# Reading a nanobody's interface with acylphosphatase

The target is acylphosphatase, a small enzyme that hydrolyzes acyl phosphates.

Target sequence: MTEALRRRRVRFVVSGFVQGVGFRWFVREEAASRGLTGFVRNCPDGTVRGEAEGERALLEEFLESLRRGPSAARVDGVEIQEIPCTHRKGFRIEF

The binder is a 113-residue nanobody, numbered sequentially along its chain rather than by an antibody scheme.

Starting design: QVQLVESGGGLVQPGRSLRLSCAASGYTGTLFYMAWYRQAPGKQRELVASILLFGTTSYADSVKGRFTISRDNGKNTVYLQMNSLKPEDTAVYYCNVGLNNYWGQGTQVTVSS

Co-folded model of the target and the binder:
């Protein structure tokens, strides 16, 4: 009951100076440490995008860490869309 | 282009209430972080309250129990319900969405007899 009701999935878009600065590895480590599943990739428009799924509170901590980013990045914004859970495993970097 | 429009300020007597609103536009999704700051004359801008996507809130000690932050995710709008207002709450109030140095015009709140 509690786990199923608290599980959420989001699509995220991170804008700023976020490519070429270790951001995708930062995202994967932050997600993996919280047991989140999903993916992250660079996009041609300069954004970093992906999806993350897991327990609501851990997902919220993860998104807060994206607002900070790694030291070399400048995060200008994090946009979110909640989407249905897929229950897929793992968190991967897509190239 | 991102735009922030604050509203709801005014002149009120101590003990009264005001409700501030800030609409953020220029986004296609829901913002993760929304916050209210205030700046009184001669002072630094300070964080008043913040709210995250799933409702986690934080408040400055000076406003705890009196102010309530809330949000409407469908409209990318953040609100500040200010109860039991004191003269010390007099300031220009600004909303912020996690973008450094990006502020609207603010809305003036004046609490005096």
């Amino acid at each position: 009951m509690t786990e199923a009701l608290r599980r959420r999935r989001v699509r995220f878009v991170v804008s700023g100076f976020v490519q070429g600065v270790g951001f995708r590895w930062f995202v994967r480590e932050e997600a993996a440490s919280r047991g989140l599943t999903g993916f992250v990739r660079n996009c041609p428009d300069g954004t970093v995008r992906g999806e993350a799924e897991g327990e609501r509170a851990l997902l919220e901590e993860f998104l807060e860490s994206l607002r900070r980013g790694p030291s070399a990045a400048r995060v200008d914004g994090v946009e979110i869309q909640e989407i249905p859970c897929t229950h897929r495993k793992g968190f991967r970097i897509e190239f | 282009q991102v735009q922030l429009v604050e509203s709801g300020g005014g002149l009120v007597q101590p003990g009264r209430s005001l409700r501030l609103s800030c609409a953020a536009s220029g986004y296609t999704g829901t913002l993760f972080y929304m916050a209210w700051y205030r700046q009184a004359p001669g002072k630094q801008r300070e964080l008043v309250a913040s709210i995250l996507l799933f409702g986690t809130t934080s408040y400055a000690d000076s406003v705890k129990g009196r102010f309530t932050i809330s949000r409407d995710n469908g409209k990318n709008t953040v609100y500040l319900q200010m109860n039991s207002l004191k003269p010390e709450d007099t300031a220009v109030y600004y909303c912020n969405v996690g973008l450094n140095n990006y502020w609207g015009q603010g809305t003036q709140v004046t609490v005096s007899s």

The site spans a helical stretch of the target, from Arg56 to Arg67, and neighboring strands carrying Arg8, Val10 and Val78 through Glu82. Charged side chains here mingle with hydrophobic ones such as Leu59, Leu63 and Ile80.

Every structure and binding outcome here is computed, not measured. Each round makes substitutions in the parent, the best nanobody so far, and compares the result with it.

## Round 1: F32T and F54R

Q: Is the nanobody predicted to be a worse binder after F32T and F54R?

A: Yes, much worse. In the parent, Phe32 of CDR1 rests against the target's Leu63, Glu64, Arg67 and Val78, pairing backbones with Val78. Phe54 of CDR2 lies against the target's Arg8, Arg56, Leu59 and Glu60, and its backbone hydrogen-bonds to Glu60. The variant has no reliable pose. Losing both rings probably costs hydrophobic contact, though their shares cannot be separated.

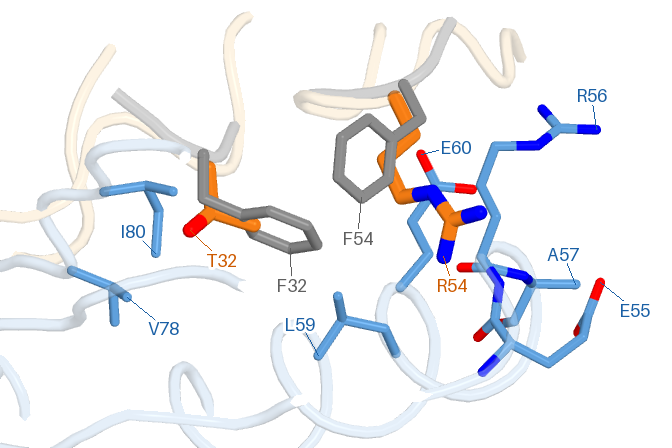
F32T and F54R overlaid on the parent's pose near the target's Arg56, Leu59, Glu60 and Val78, with old side chains gray, new ones orange and target residues blue. Here and below, any dashes link polar atoms that lie close in one sampled model; only those that persist from model to model count as bonds in the text.

## Round 2: L52Y and F54R

Q: Are L52Y and F54R expected to increase affinity?

A: No, a large decrease is expected. The binder's Leu52, in CDR2, leans on the target's Glu60 in the parent, and the variant cannot be placed with confidence. Tyrosine may crowd the helix, while arginine at 54 could be repelled by the target's Arg8 and Arg56.

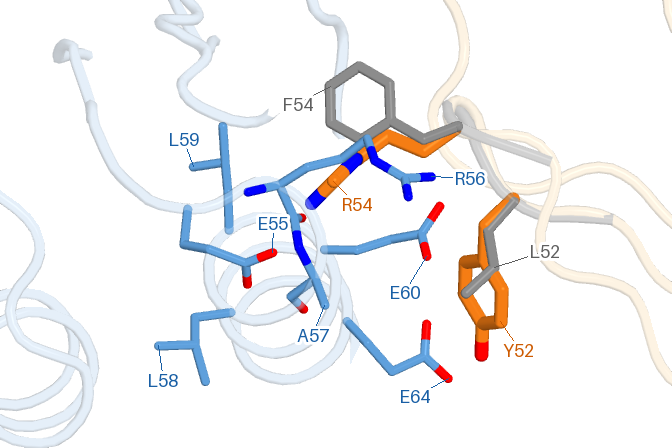
L52Y and F54R overlaid on the parent's pose near the target's Arg56, Leu59, Glu60 and Glu64.

## Round 3: G29N and Y33M

Q: Do G29N and Y33M reduce predicted affinity?

A: Yes, they reduce it. In the parent's CDR1, the Gly29 backbone hydrogen-bonds to the target's Glu79, and Tyr33 lies against the target's Arg67. No dependable pose emerges afterward. The loop may need glycine's flexibility, but methionine could also be responsible.

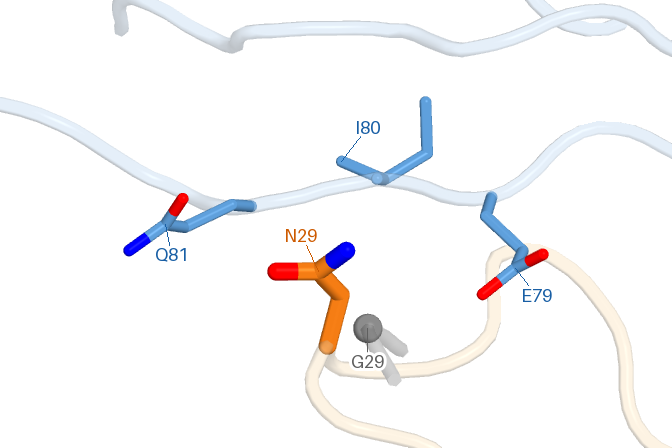
G29N beside the target's Glu79, Ile80 and Gln81.

## Round 4: F32K and G55K

Q: Do F32K and G55K give the target a stronger predicted partner?

A: No, a much weaker one, with an uncertain pose. The binder's Gly55, in CDR2, only grazes the target's Glu60 in the parent. Lysine there might strain the loop, and lysine at 32 would put a positive charge by the target's hydrophobic Leu63 and like-charged Arg67.

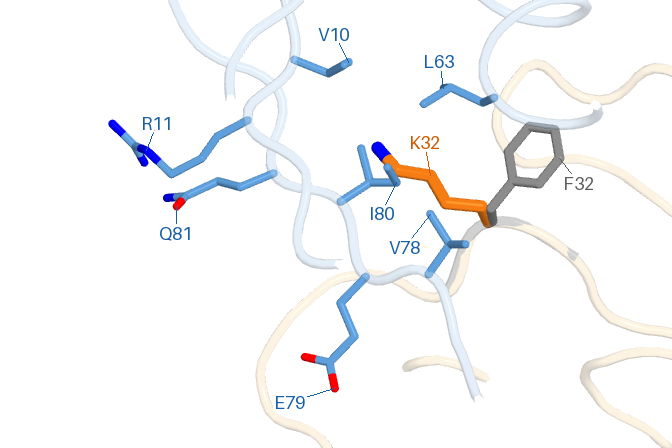
F32K overlaid on the parent's pose near the target's Leu63, Val78 and Ile80.

## Round 5: T30K

Q: What does T30K do to modelled affinity?

A: Nothing meaningful, so the parent stays. Threonine and lysine at this CDR1 position make the same backbone-to-backbone hydrogen bond with the target's Ile80, which plausibly explains the tolerance. The binder's Thr28 loses a hydrogen bond to the target's Glu79 at little apparent cost.

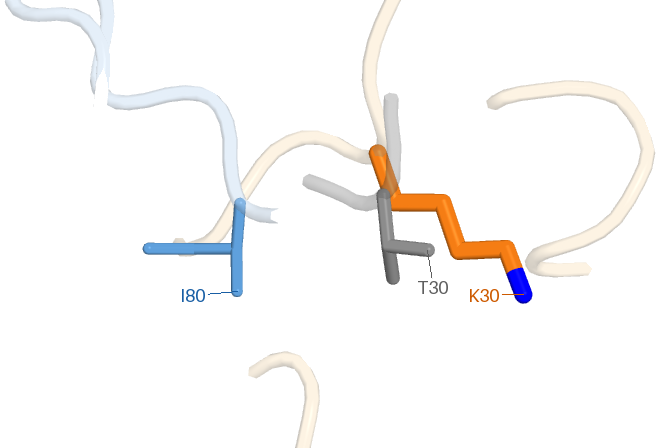
T30K next to the target's Ile80.

## Round 6: F32L

Q: Would F32L leave the nanobody binding any differently in the model?

A: No, essentially no differently, and it is not kept. Leucine holds on to the target's Leu63 and Arg67 but gives up phenylalanine's contacts with Glu64 and Val78, including the backbone bond. Meanwhile, the binder's Gly55 gains a backbone hydrogen bond to the target's Glu60. A smaller hydrophobic side chain seems sufficient here.

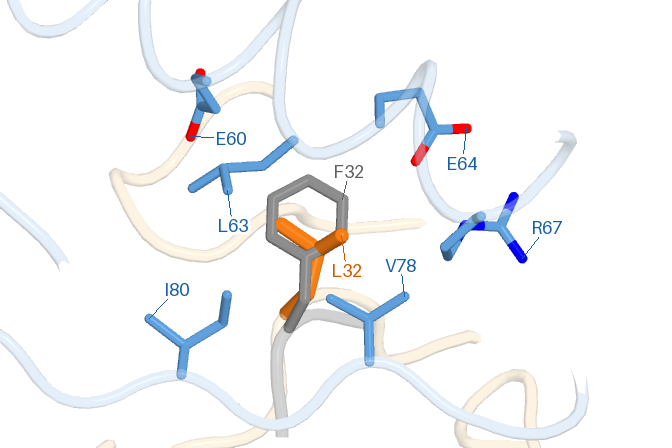
F32L among the target's Leu63, Glu64, Arg67 and Val78.

## Round 7: Y27Q

Q: Is the nanobody a worse predicted binder after Y27Q?

A: Yes, it is worse. Tyr27 in CDR1 rests on the target's Glu79, and with glutamine the pose becomes unclear. This lone substitution suggests that the ring matters, either as a broad contact surface or as a support for the loop.

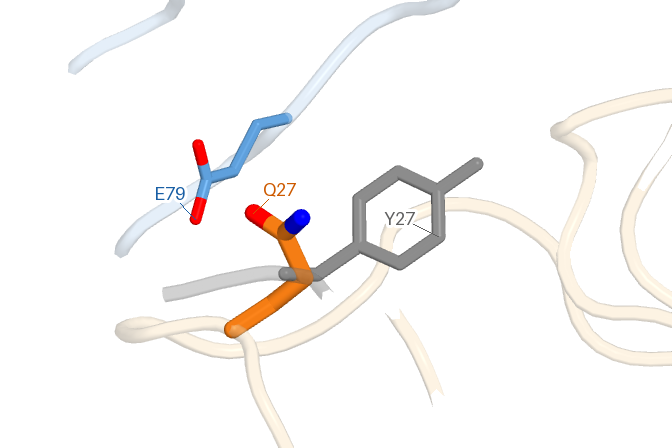
Y27Q beside the target's Glu79.

## Round 8: F54I and L99F

Q: Are F54I and L99F expected to raise affinity?

A: No, a large drop is expected. The parent's Leu99, in CDR3, touches the target's Asp76, but the variant finds no convincing pose. Isoleucine at 54 is still hydrophobic, yet may fit poorly where a flat ring lay between the target's arginines and Leu59. Extra bulk at 99 could also hurt.

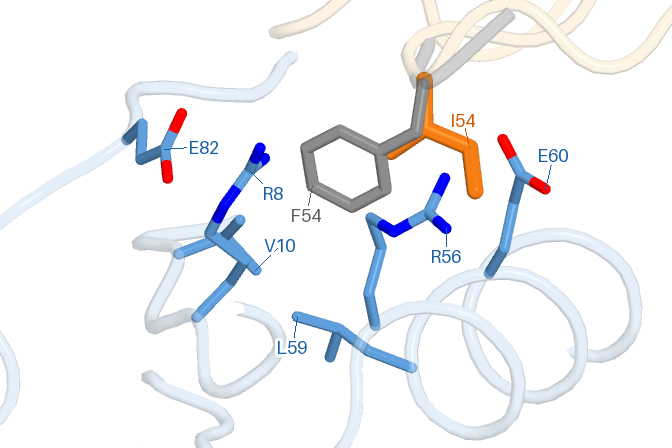
F54I overlaid on the parent's pose near the target's Arg8, Arg56, Leu59 and Glu60.

## Round 9: F32Q and Y33R

Q: Do F32Q and Y33R reduce computed affinity?

A: Yes, they lower it, and the pose is unresolved. Glutamine puts a polar group where the binder's Phe32 covered the target's Leu63. Arginine brings positive charge to where the binder's Tyr33 met the target's Arg67. Either mismatch could explain the loss.

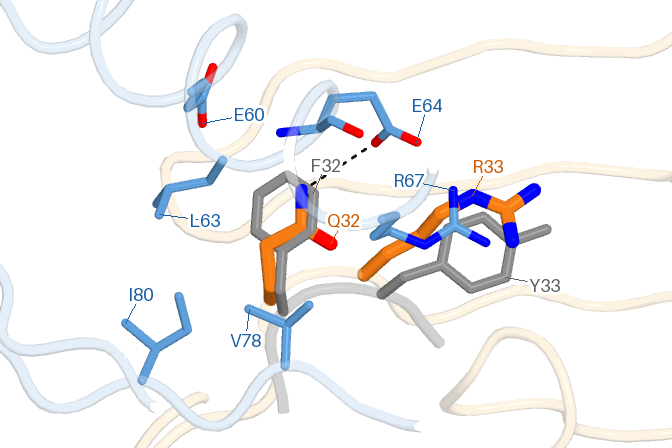
F32Q and Y33R near the target's Leu63, Glu64, Arg67 and Val78.

## Round 10: L52E and F54W

Q: Do L52E and F54W make a stronger predicted partner for the target?

A: No, a far weaker one, lacking a trustworthy pose. Glutamate at 52 would face the like charge of the target's Glu60, where leucine sat. Tryptophan keeps position 54 aromatic but may be too large for phenylalanine's space.

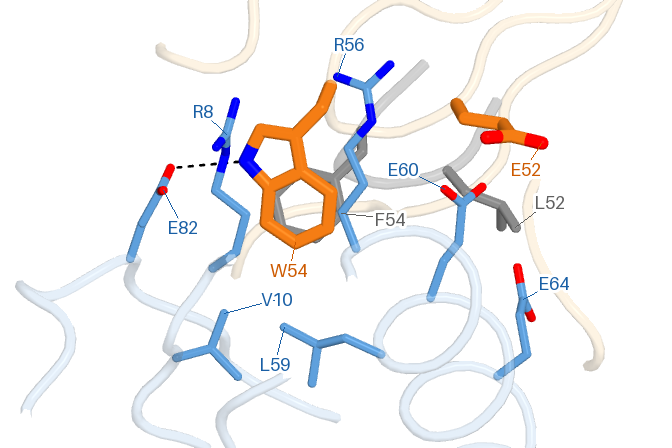
L52E and F54W overlaid on the parent's pose near the target's Arg8, Arg56, Glu60 and Glu64.

## Round 11: T30I and G98D

Q: What do T30I and G98D do to predicted affinity?

A: They raise it greatly, and this design becomes the parent. The binder's Gly98, in CDR3, only brushed the target's Arg67 and Asp76, whereas Asp98 forms a salt bridge with Arg67. The binder's Ile30 preserves the backbone bond to the target's Ile80.

Elsewhere in the binder, Leu53 settles against the target's Glu60 and Leu63, and Phe54 reaches the target's Val10. The binder's Thr28 loses a hydrogen bond to the target's Glu79, and Tyr33 leaves the target's Arg67. Charge pairing is an appealing explanation for the gain, but neither substitution is tested alone.

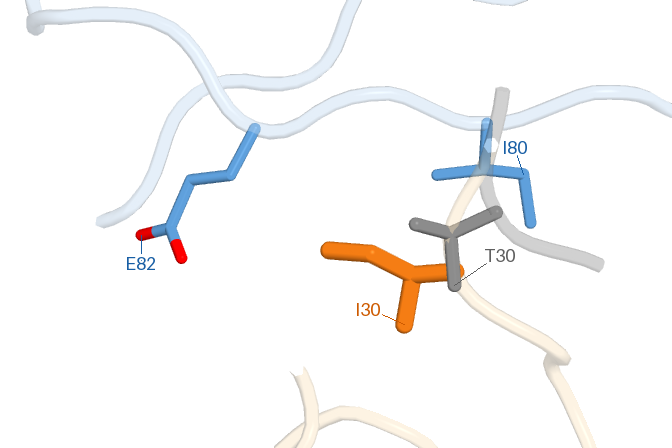
T30I near the target's Ile80 and Glu82.

## Round 12: Y33I

Q: Would Y33I change how the nanobody is predicted to bind?

A: Yes, it is predicted to bind more strongly and becomes the parent. The binder's Tyr33 no longer had a steady target contact, and Ile33 only skims the target's Arg67. The binder's Ile30 gains contact with the target's Glu82. The benefit may be indirect, with a smaller, branched side chain letting CDR1 settle better.

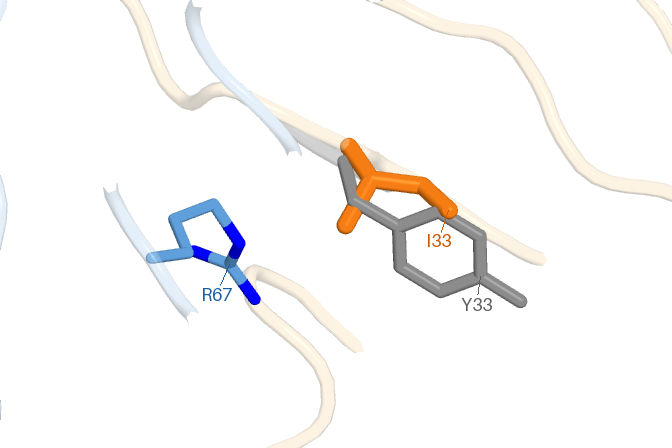
Y33I beside the target's Arg67.

## Round 13: I33P

Q: Is the nanobody a worse binder in the model after I33P?

A: Yes, far worse, with no clear pose. The binder's Ile33 hardly meets the target's Arg67, so lost contact explains little. Proline restricts the backbone and removes its amide hydrogen, which may distort the end of CDR1.

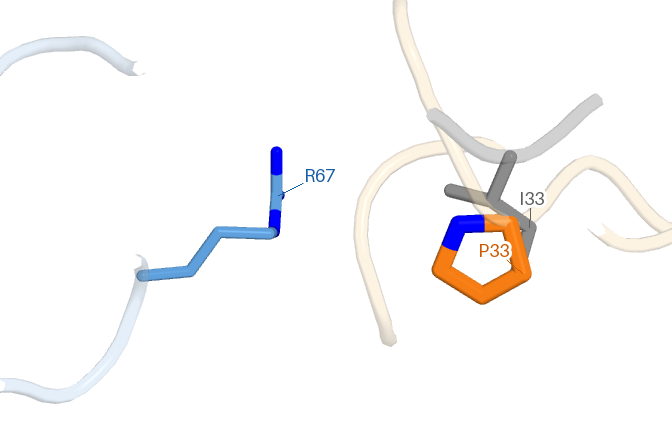
I33P beside the target's Arg67.

## Round 14: L31P and F32L

Q: Are L31P and F32L expected to increase affinity?

A: Yes, an increase is expected, and both join the parent. Neither leucine nor proline at CDR1 position 31 contacts the target steadily. The parent's Phe32 now lies against the target's Glu60, Leu63, Glu64, Arg67 and Ile80, and leucine retains all but Glu60.

The binder's Thr28 and Leu52 gain contact with the target's Glu79 and Glu64, respectively. The binder's Ile30 slips off the target's Glu82, and its Leu53 eases away from the target's Glu60 and Leu63. Proline might steady the loop, but F32L was neutral only in an earlier parent, so the credit remains shared.

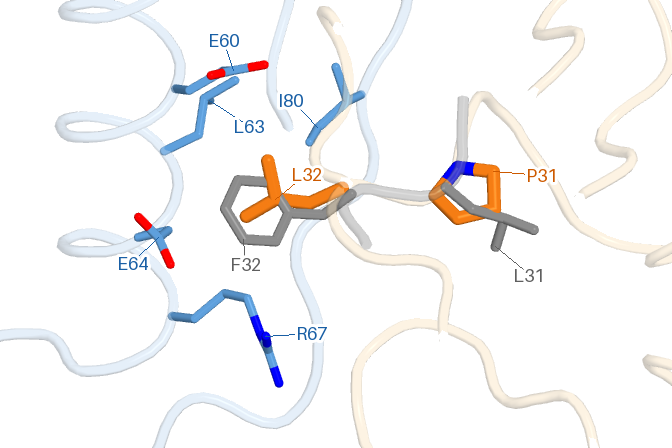
L31P and F32L near the target's Leu63, Glu64, Arg67 and Ile80.

## Round 15: L52R and F54E

Q: Do L52R and F54E reduce predicted affinity?

A: Yes, sharply, and no firm pose remains. The parent's Leu52 rests on the target's Glu60 and Glu64, while its Phe54 spans the target's Arg8, Val10, Arg56, Leu59, Glu60 and Glu82. Both new charges have opposite charges nearby, but these probably cannot repay the lost hydrophobic packing.

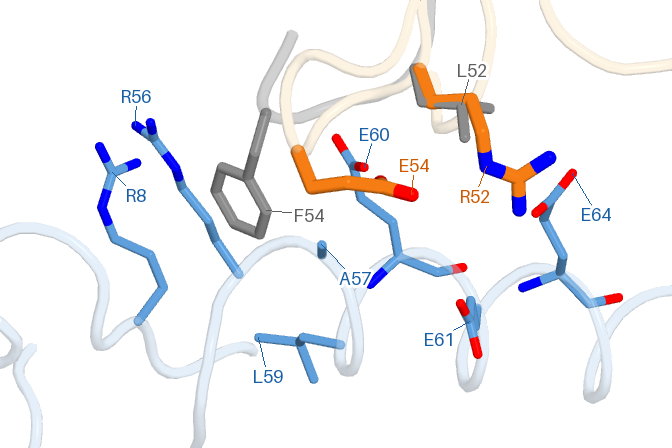
L52R and F54E overlaid on the parent's pose near the target's Arg8, Arg56, Glu60 and Glu64.

## Round 16: L53F and F54H

Q: Do L53F and F54H give the target a stronger modelled partner?

A: No, a much weaker one, whose placement is uncertain. The binder's Leu53, in CDR2, lightly touches the target's Val10, Glu60, Leu63 and Ile80, where phenylalanine may not fit. Histidine keeps a ring at 54, but a more polar one, perhaps less suited to the target's Val10 and Leu59.

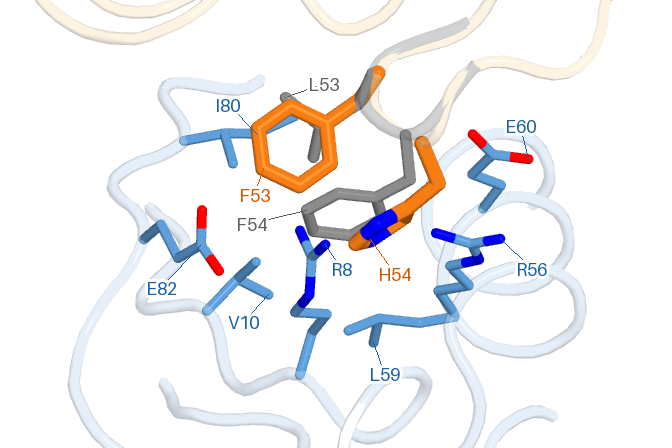
L53F and F54H overlaid on the parent's pose near the target's Val10, Leu59, Glu60 and Ile80.

## What this target wants

The best design comes from round 14 and carries T30I, L31P, F32L, Y33I and G98D. It is predicted to bind far better than the start, with a confidently modelled interface.

Final design: QVQLVESGGGLVQPGRSLRLSCAASGYTGIPLIMAWYRQAPGKQRELVASILLFGTTSYADSVKGRFTISRDNGKNTVYLQMNSLKPEDTAVYYCNVDLNNYWGQGTQVTVSS

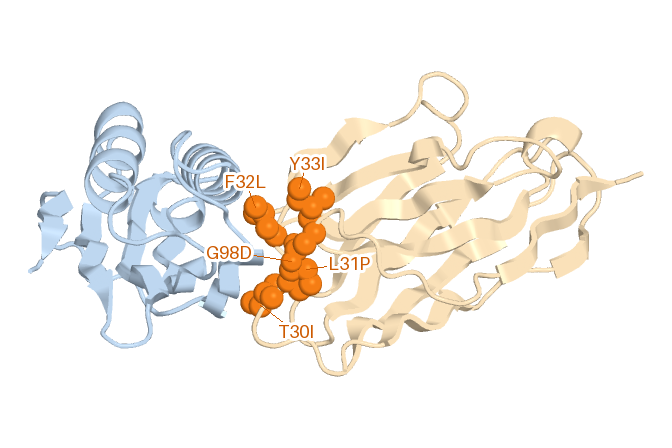
The final complex, with the target pale blue, the binder pale orange and side chains that differ from the start as orange spheres.

In CDR2, the predictions favor Phe54 across the target's Arg8, Val10, Arg56, Leu59, Glu60 and Glu82, with Leu52 on the target's Glu60 and Glu64. The binder's Thr56 and the backbones of Phe54 and Gly55 hydrogen-bond to that same Glu60. Every variant replacing Phe54 fares far worse, although each carries another substitution.

In CDR1, they favor a hydrophobic leucine or phenylalanine at 32 over the target's Leu63, and a backbone bond from position 30 to the target's Ile80. Tyr27 is worth keeping, Thr28 meets the target's Glu79, and isoleucine suits position 33. In CDR3, they favor Asp98, introduced together with Ile30, beside the target's Arg67, although the final model shows a backbone hydrogen bond there in place of the earlier salt bridge.

The predictions disfavor glutamine at binder position 27 and proline at 33, even though proline is accommodated at 31. More tentatively, since the evidence comes from paired substitutions, they argue against polar or charged side chains at 32 and 54 and against charge or extra bulk at 52.